# Reading a minibinder's interface with peptidase E

Our target was a bacterial peptidase E, with this sequence: MELILGGGGDENTSLESHKLFFDLLDGSKRVLYIPIAILSEKYTPEGCLSWFSNAFKNIGHLDITMLTKFEDIGTSLNEYSGIYIGGGNTFKLLWEIKNSKFVKNVSEYEGVIYGGSAGAIIFGKDISTADHADKNDVNLKDIFSLDYLSGYNIWCHYNDSDSNHIQKLLEKGQKIISIGEDSAVYSNDGKKVKSIGANVRIHIQEKYPLKLAPQEQFELVL

We began from a helical minibinder of 66 residues: NLDFNQLMFIALLIKNAARRGADPDYLQERLDDFRENVEDIEDEEEYDYLKRQAAKLQRRIDKLRQ

Modelled complex:
Amino acid sequence: MELILGGGGDENTSLESHKLFFDLLDGSKRVLYIPIAILSEKYTPEGCLSWFSNAFKNIGHLDITMLTKFEDIGTSLNEYSGIYIGGGNTFKLLWEIKNSKFVKNVSEYEGVIYGGSAGAIIFGKDISTADHADKNDVNLKDIFSLDYLSGYNIWCHYNDSDSNHIQKLLEKGQKIISIGEDSAVYSNDGKKVKSIGANVRIHIQEKYPLKLAPQEQFELVL
Amino acid sequence: NLDFNQLMFIALLIKNAARRGADPDYLQERLDDFRENVEDIEDEEEYDYLKRQAAKLQRRIDKLRQ
């Protein structure tokens, strides 16, 4: 399984990671889009589909299927060459995942998963990096998450004003990959990450943040 | 009672804690609790799948002790 985690940009700032996702798809270009984290009266499935299709208009055509309820997830995800997990409320998204077959289906999945914002944060050890931005309206009690990156947490929408908040999380024993809105990380083994764009940083307690150069690889320390 | 989906998430948590080198005695306690909950699963395919996950987790914990 290949994993792309985006910092939460738009079709222009995330162009490089959108191209990487497209290039990793097989010839079918079949994609499952999971907008569940953002769906509401304001953000409809039709609006989400239009937004996602438009993000790829200058890259190529996708054959998109929407998953708007996790109970509608099938027995296997392998009919899709790729999965995109949209942003929105991270607590809602994790709660929905824990009450679905998503974990089993992903454990058997061999394609590419691309997560943006909330859809990226859920691949961390826990979702505590969402506390400052998302409200826990579903009363999720256990925030441990999928942990695909060797116990690192994911901080999306990073800018330099976040450094003090991140430092407090490091003092609590976290390790954090921060991702700017124009950037993403790629991993195919959960042990190494590759920087997509110029604004990926590795935060470990008592060290200056390591800013990765574009395409630089970093081996995650356990 | 925990269902299949909740148990799959717990199995993932145990696996990933083992990968981080968590205390093998702690992991064994979590796996023992997992096994107890698996015995309440009525669906045969789900039960067999979860039993296989438990066996994989046991081997991973055993390797940490070596």
């Amino acid at each position: 399984m290949e994993l792309i985690l985006g910092g939460g940009g738009d079709e222009n700032t995330s162009l490089e990671s959108h191209k990487l996702f497209f290039d990793l798809l097989d010839g079918s270009k079949r994609v499952l889009y999971i907008p569940i984290a953002i769906l509401s009266e304001k953000y409809t499935p039709e609006g989400c589909l239009s937004w996602f299709s438009n993000a790829f208009k200058n890259i190529g055509h996708l054959d998109i299927t929407m998953l708007t309820k996790f109970e509608d997830i099938g027995t296997s995800l392998n009919e899709y060459s790729g999965i995109y997990i949209g942003g929105g409320n991270t607590f809602k998204l994790l709660w929905e995942i824990k009450n679905s077959k998503f974990v089993k289906n992903v454990s058997e999945y061999e394609g590419v998963i691309y997560g943006g914002s909330a859809g990226a944060i859920i691949f961390g050890k826990d979702i505590s990096t969402a506390d400052h931005a998302d409200k826990n309206d579903v009363n999720l009690k256990d925030i441990f998450s999928l942990d695909y990156l060797s116990g690192y947490n994911i901080w999306c929408h990073y800018n330099d004003s976040d450094s003090n908040h991140i430092q407090k999380l490091l003092e609590k024993g976290q390790k954090i990959i921060s991702i700017g809105e124009d950037s993403a990380v790629y991993s195919n083994d959960g042990k190494k990450v590759k920087s997509i764009g110029a604004n990926v940083r590795i935060h470990i307690q008592e060290k200056y943040p390591l800013k990765l150069a574009p395409q630089e690889q970093f081996e995650l320390v356990l | 009672n925990l269902d299949f989906n909740q148990l799959m998430f717990i199995a993932l948590l145990i696996k990933n804690a083992a990968r981080r080198g968590a205390d093998p005695d702690y992991l064994q306690e979590r796996l023992d609790d997992f096994r107890e909950n698996v015995e309440d699963i009525e669906d045969e395919e789900e039960y067999d799948y979860l039993k296989r996950q438990a066996a994989k987790l046991q081997r991973r914990i055993d390797k940490l002790r070596q």

The site combined a helical stretch of the target, around V103, K104 and S107, with a neighboring loop running from F144 to G151. The binder's first helix lay across both, with F9 and L12 against the target's V103, and N16 and R20 at its D147. From the binder's third helix, E46 formed a salt bridge with the target's K101, while Y49 met K104 and E108.

All the structures and binding changes we will discuss came from a computational model, and none was measured. Each round was compared with the parent sequence, meaning the best design up to that point.

## Across the binder's helices

Round 1 introduced M8A, L13N and R20Y into the binder, and together they greatly strengthened predicted binding. R20 had paired with the target's D147, but it had also sat near the like charge of K125. Tyrosine hydrogen-bonded to D147 without that repulsion and laid its ring against S150 and G151. N13 traded leucine's contact with the target's F144 for a hydrogen bond to the S145 backbone, and the small A8 only grazed V103 and K104. We could not divide the credit, and all three changes went forward.

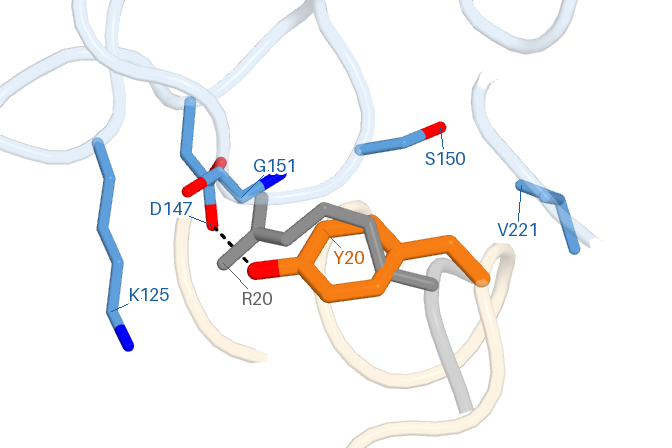
R20Y near the target's K125, D147, S150 and G151, with the old binder laid onto the new pose, the old side chain in gray, the new one in orange and target residues in blue. Throughout, dashed lines are the polar contacts of just the one model drawn; a bond that most other predictions lack is treated as absent in the text.

Round 2 made Y49W, and the variant's computed affinity was higher than that of the parent sequence. The tyrosine had rested on the target's K104. Tryptophan kept that contact and hydrogen-bonded to E108, as tyrosine had done in the starting design, so its broader ring may simply have bridged the two better. The binder's N13 also gained a bond to the target's L146 backbone. We kept W49.

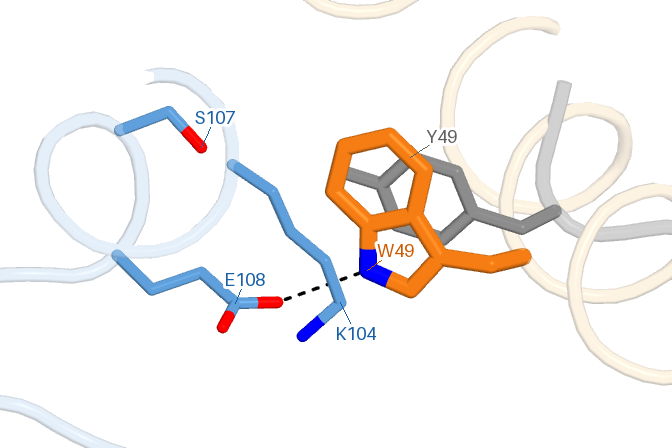
Y49W beside the target's K104, S107 and E108.

When Y20D was introduced in round 3, binding was predicted to weaken. Tyrosine had bonded to the target's D147 and lain against S150, K191 and L222. Aspartate gave up those contacts and put a negative charge beside D147. The pose shifted, and the binder's L12 left the target's S107 and Y148. Both repulsion and the missing ring plausibly contributed, and Y20 stayed.

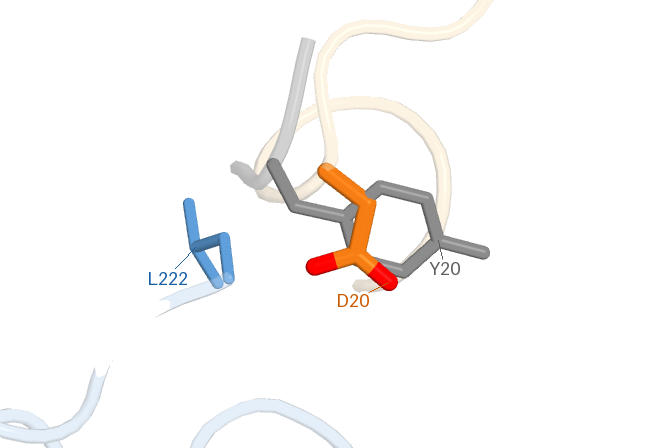
Y20D with the target's L222, the old binder laid onto the new pose.

After E29A, in round 4, modelled binding remained comparable. This position lay in the binder's second helix, where neither glutamate nor alanine made steady contact with the target. The parent sequence stood.

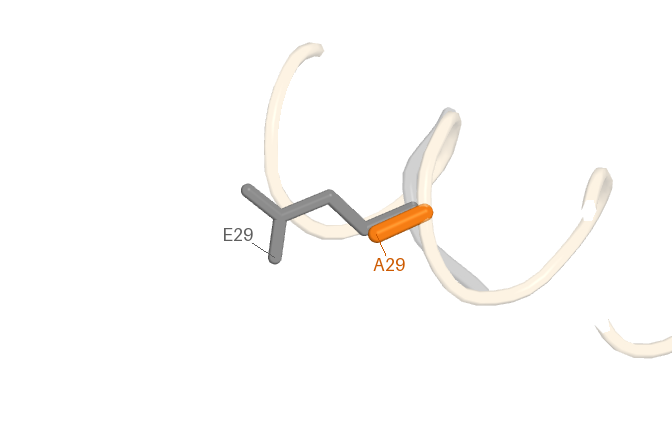
E29A, with no target residue close enough to be drawn.

## The face over the target's V103 and L146

In round 5, F9A, L12Y and R19A together sharply weakened predicted binding, and the model could no longer place the binder with confidence. In the parent sequence, F9 and L12 had covered the hydrophobic surface around the target's V103, while R19 had bonded to the D189 backbone. Alanine may have left a gap at position 9, and tyrosine may have crowded position 12, but we could not tell which change mattered. None was kept.

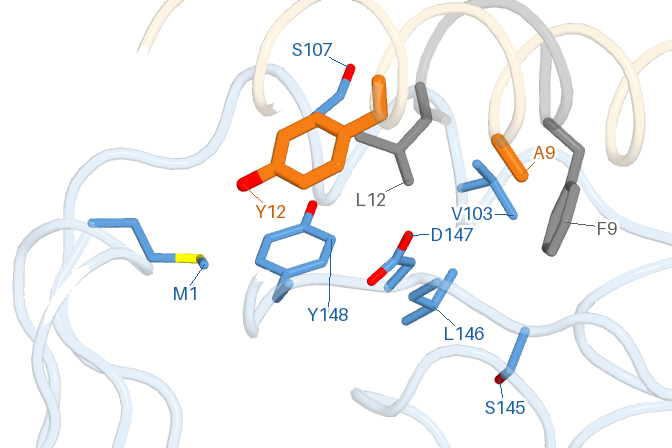
L12Y and F9A, shown with the target's V103, S107, L146 and Y148.

Round 6 paired A8S with R19L, and the expected affinity was far lower. Serine, like alanine, only brushed the target's V103 and K104, though it brought a polar group to a partly hydrophobic spot. Leucine could not reproduce arginine's hydrogen bond to the D189 backbone and hardly reached K191. The binder's N13 and K15 also lost backbone bonds to the target's L146 and S107, so the cost seemed spread along the helix. We dropped the pair.

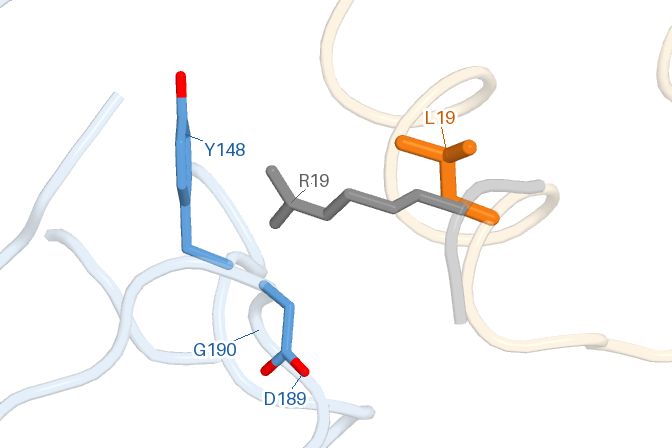
R19L near the target's Y148, D189 and G190.

With F9L and N37A introduced in round 7, binding was predicted to improve. Phenylalanine had spread over the target's K98, V103, F144, S145 and L146, whereas leucine touched just V103 and L146. Its neighbors gained, however: the binder's A8 settled on V103, L12 reached L146, and N5 bonded to the K98 backbone. Perhaps the smaller side chain let the helix seat more snugly. Position 37 made no steady contact before or after, but F9L was never tested alone. Both changes entered the parent sequence.

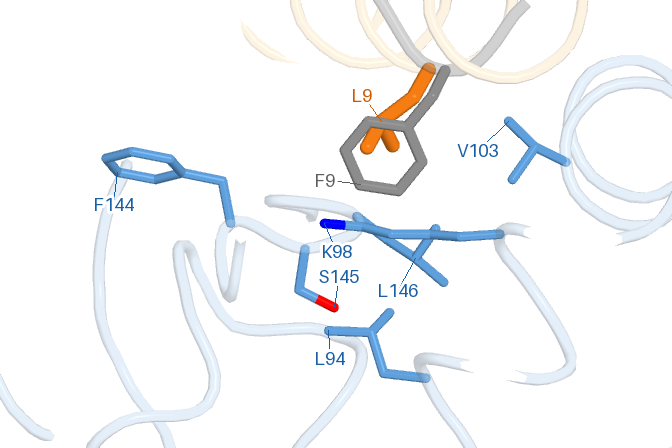
F9L among the target's K98, V103, F144, S145 and L146.

## Along the first helix and the loop beyond it

Following N5R, N13A and A22Q in round 8, modelled binding deteriorated severely, leaving no reliable pose. N5 had bonded to the target's backbone at K98 and S100, and N13 at S145 and L146. Alanine has no side-chain group for such bonds, and arginine may have been too long or too positive beside the target's lysines. A22, in a binder loop, had merely skimmed the target's L222. We set all three changes aside without knowing their separate effects.

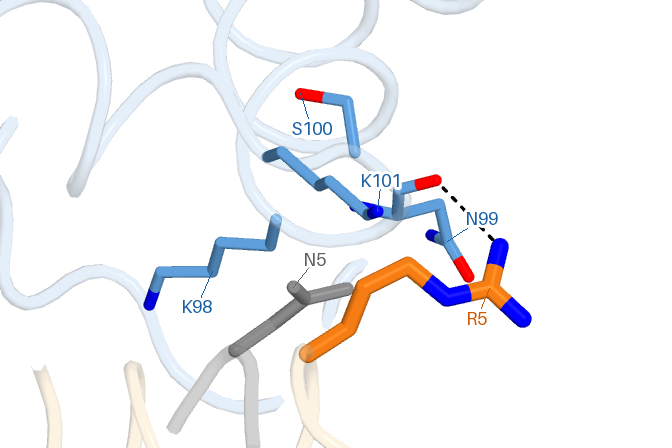
N5R beside the target's K98, N99, S100 and K101.

Round 9 combined N5S, N16D and Y20F, which greatly weakened predicted binding and again gave no trustworthy pose. N16 had bonded to the target's backbone at L146 and D147. Aspartate would lack its amide donor and bring a like charge toward D147. Phenylalanine would keep the ring of Y20 but lose its hydrogen-bonding hydroxyl, and serine would shorten the reach of position 5. These were only possible explanations, and the parent sequence stayed.

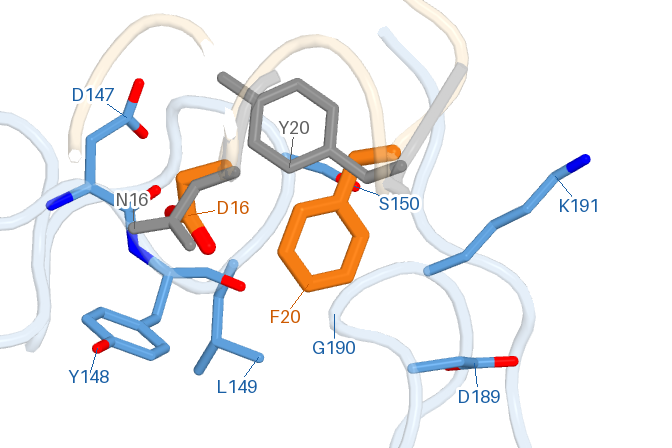
Y20F and N16D near the target's D147, Y148, S150 and K191, with the variant laid onto the earlier design's pose.

Round 10 tried L12M alone, and the computed affinity was lower. Leucine had nestled among the target's V103, S107, L146 and Y148. Methionine reached V106 but let go of Y148, and the binder's Y20 lost its bond to the G151 backbone. Since both side chains are hydrophobic, the difference probably lay in shape, with branched leucine fitting better than a flexible chain. L12 remained.

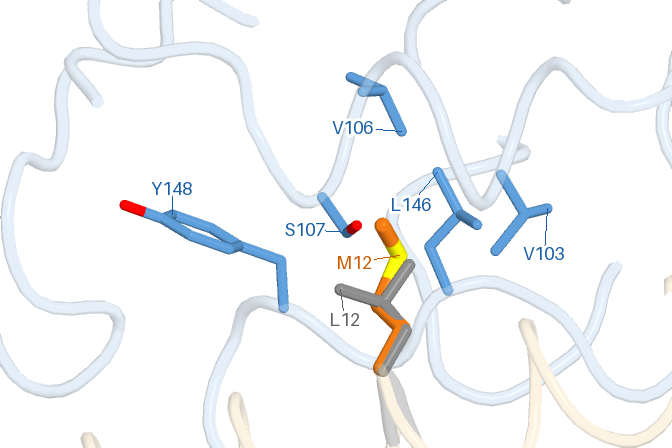
L12M among the target's V103, V106, S107, L146 and Y148.

Once N16Q and A22G were introduced in round 11, binding was expected to weaken greatly. Glutamine kept the bond to the target's D147 backbone, but lost the one to L146 and no longer lay against D147 and Y148. The binder's L12 and K15 also came away from the target's S107. The longer amide may have fitted poorly, although glycine, which gave up a faint touch on L222, could also have loosened the binder's loop. Neither was carried forward.

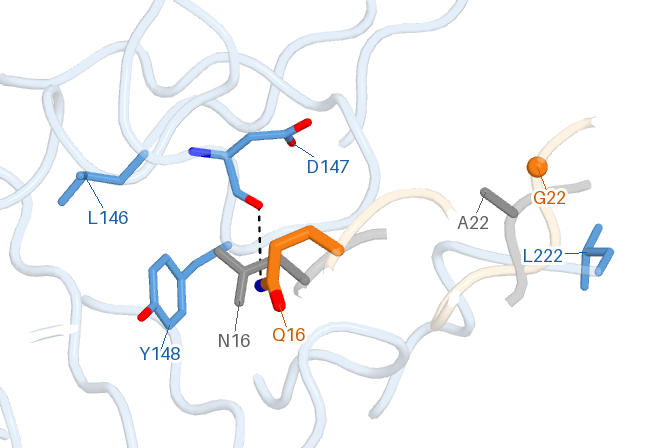
N16Q and A22G, shown with the target's L146, D147, Y148 and L222.

After A8R and R19Y in round 12, predicted binding fell steeply, and the binder had no dependable placement. A8 had sat directly on the target's V103, where a long, charged arginine might find little room. R19 had bonded to the target's backbone at M1 and N188 and rested on D189, an arrangement tyrosine would struggle to copy. Either change could have been responsible, and we kept neither.

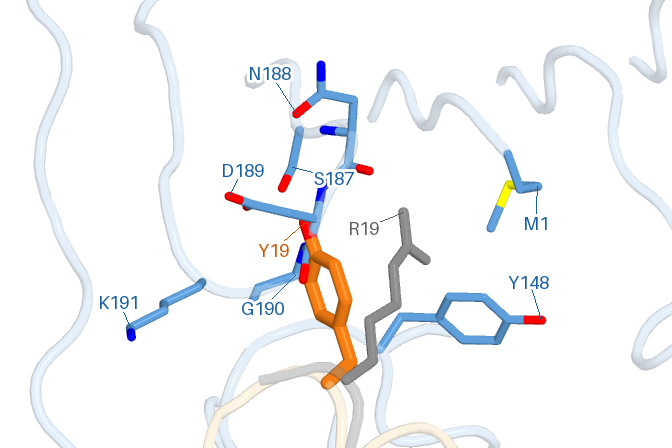
R19Y near the target's M1, N188, D189 and K191, with the variant laid onto the earlier design's pose.

In round 13, N5S and A22E left modelled binding essentially as it was. Serine preserved asparagine's bond to the target's K98 backbone and lay against that residue, while losing the bond to S100. Glutamate, like alanine, scarcely touched L222. This tolerance suggested that the loss in round 9 owed more to N16D, Y20F or both than to N5S. The parent sequence was retained.

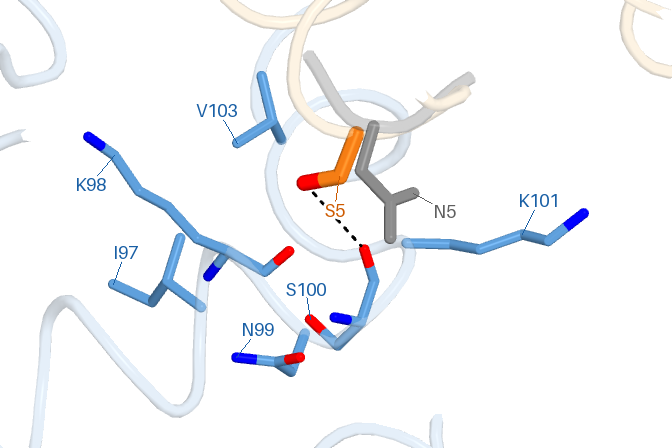
N5S beside the target's K98, N99, S100 and K101.

## Where the first and third helices meet the target

Round 14 brought L12V together with W49Y, and the predicted affinity was much lower. The shorter valine held the target's V103 and Y148 but no longer reached S107 or L146. Tyrosine still touched K104 and hydrogen-bonded to E108, yet lacked tryptophan's packing against that glutamate. Round 2 had already favored tryptophan, so both changes may have contributed. We discarded them.

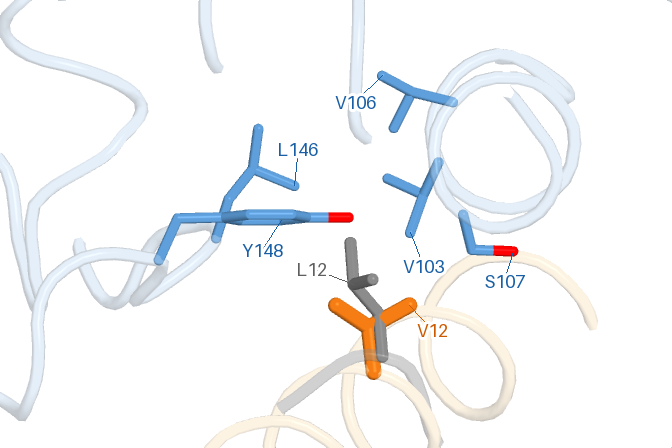
L12V with the target's V103, V106, S107, L146 and Y148.

When L9Y, L12V and W49E were introduced in round 15, binding was predicted to weaken drastically, and no convincing pose emerged. Tyrosine returned a bulky ring, now with a hydroxyl, to where leucine had met the target's V103 and L146. Valine again shortened position 12, and glutamate replaced the ring of W49 with a negative charge that could repel the target's E108. Any of these might have hurt, and none was adopted.

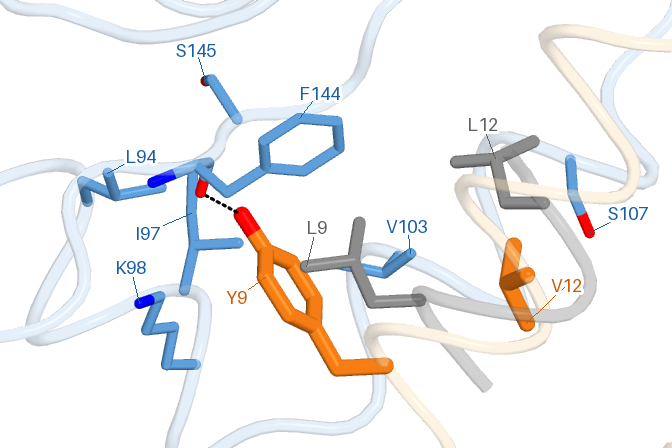
L9Y and L12V near the target's K98, V103, S107 and F144.

## What this surface asks of a binder

The best design overall came from round 7 and carried M8A, F9L, L13N, R20Y, N37A and Y49W. Its modelled interface was confident, and its predicted binding was far stronger than at the start.

Here is its sequence: NLDFNQLALIALNIKNAARYGADPDYLQERLDDFREAVEDIEDEEEYDWLKRQAAKLQRRIDKLRQ

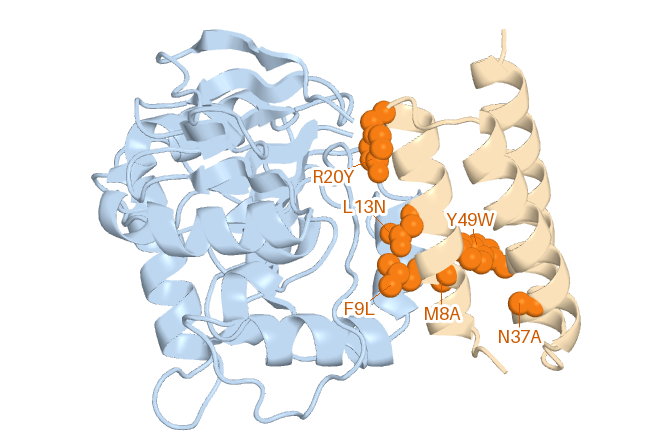
The final complex, with the target in pale blue, the binder in pale orange and the side chains that differ from the start as orange spheres.

The predictions favored a compact hydrophobic face on the binder's first helix, with a small A8 and leucines at 9 and 12 over the target's V103 and L146. Beside it, they favored short amides at 13 and 16 to bond to the target's backbone from S145 to D147, and arginine at 19 to reach N188 and D189. Aromatic side chains that also donate hydrogen bonds flanked this face: Y20 at the target's D147, and W49 at K104 and E108. The binder's F4, K15 and E46 added contacts but were never varied. Position 5 accepted asparagine or serine, and positions 22 and 29 each tolerated a swap between alanine and glutamate.

The clearest things to avoid, from single changes, were aspartate at 20 and methionine at 12. With less certainty, since these came in combinations, the predictions also argued against polar or bulky residues at 8, resizing the leucines, replacing N13, N16 or R19, and placing an acid at 49 beside the target's E108.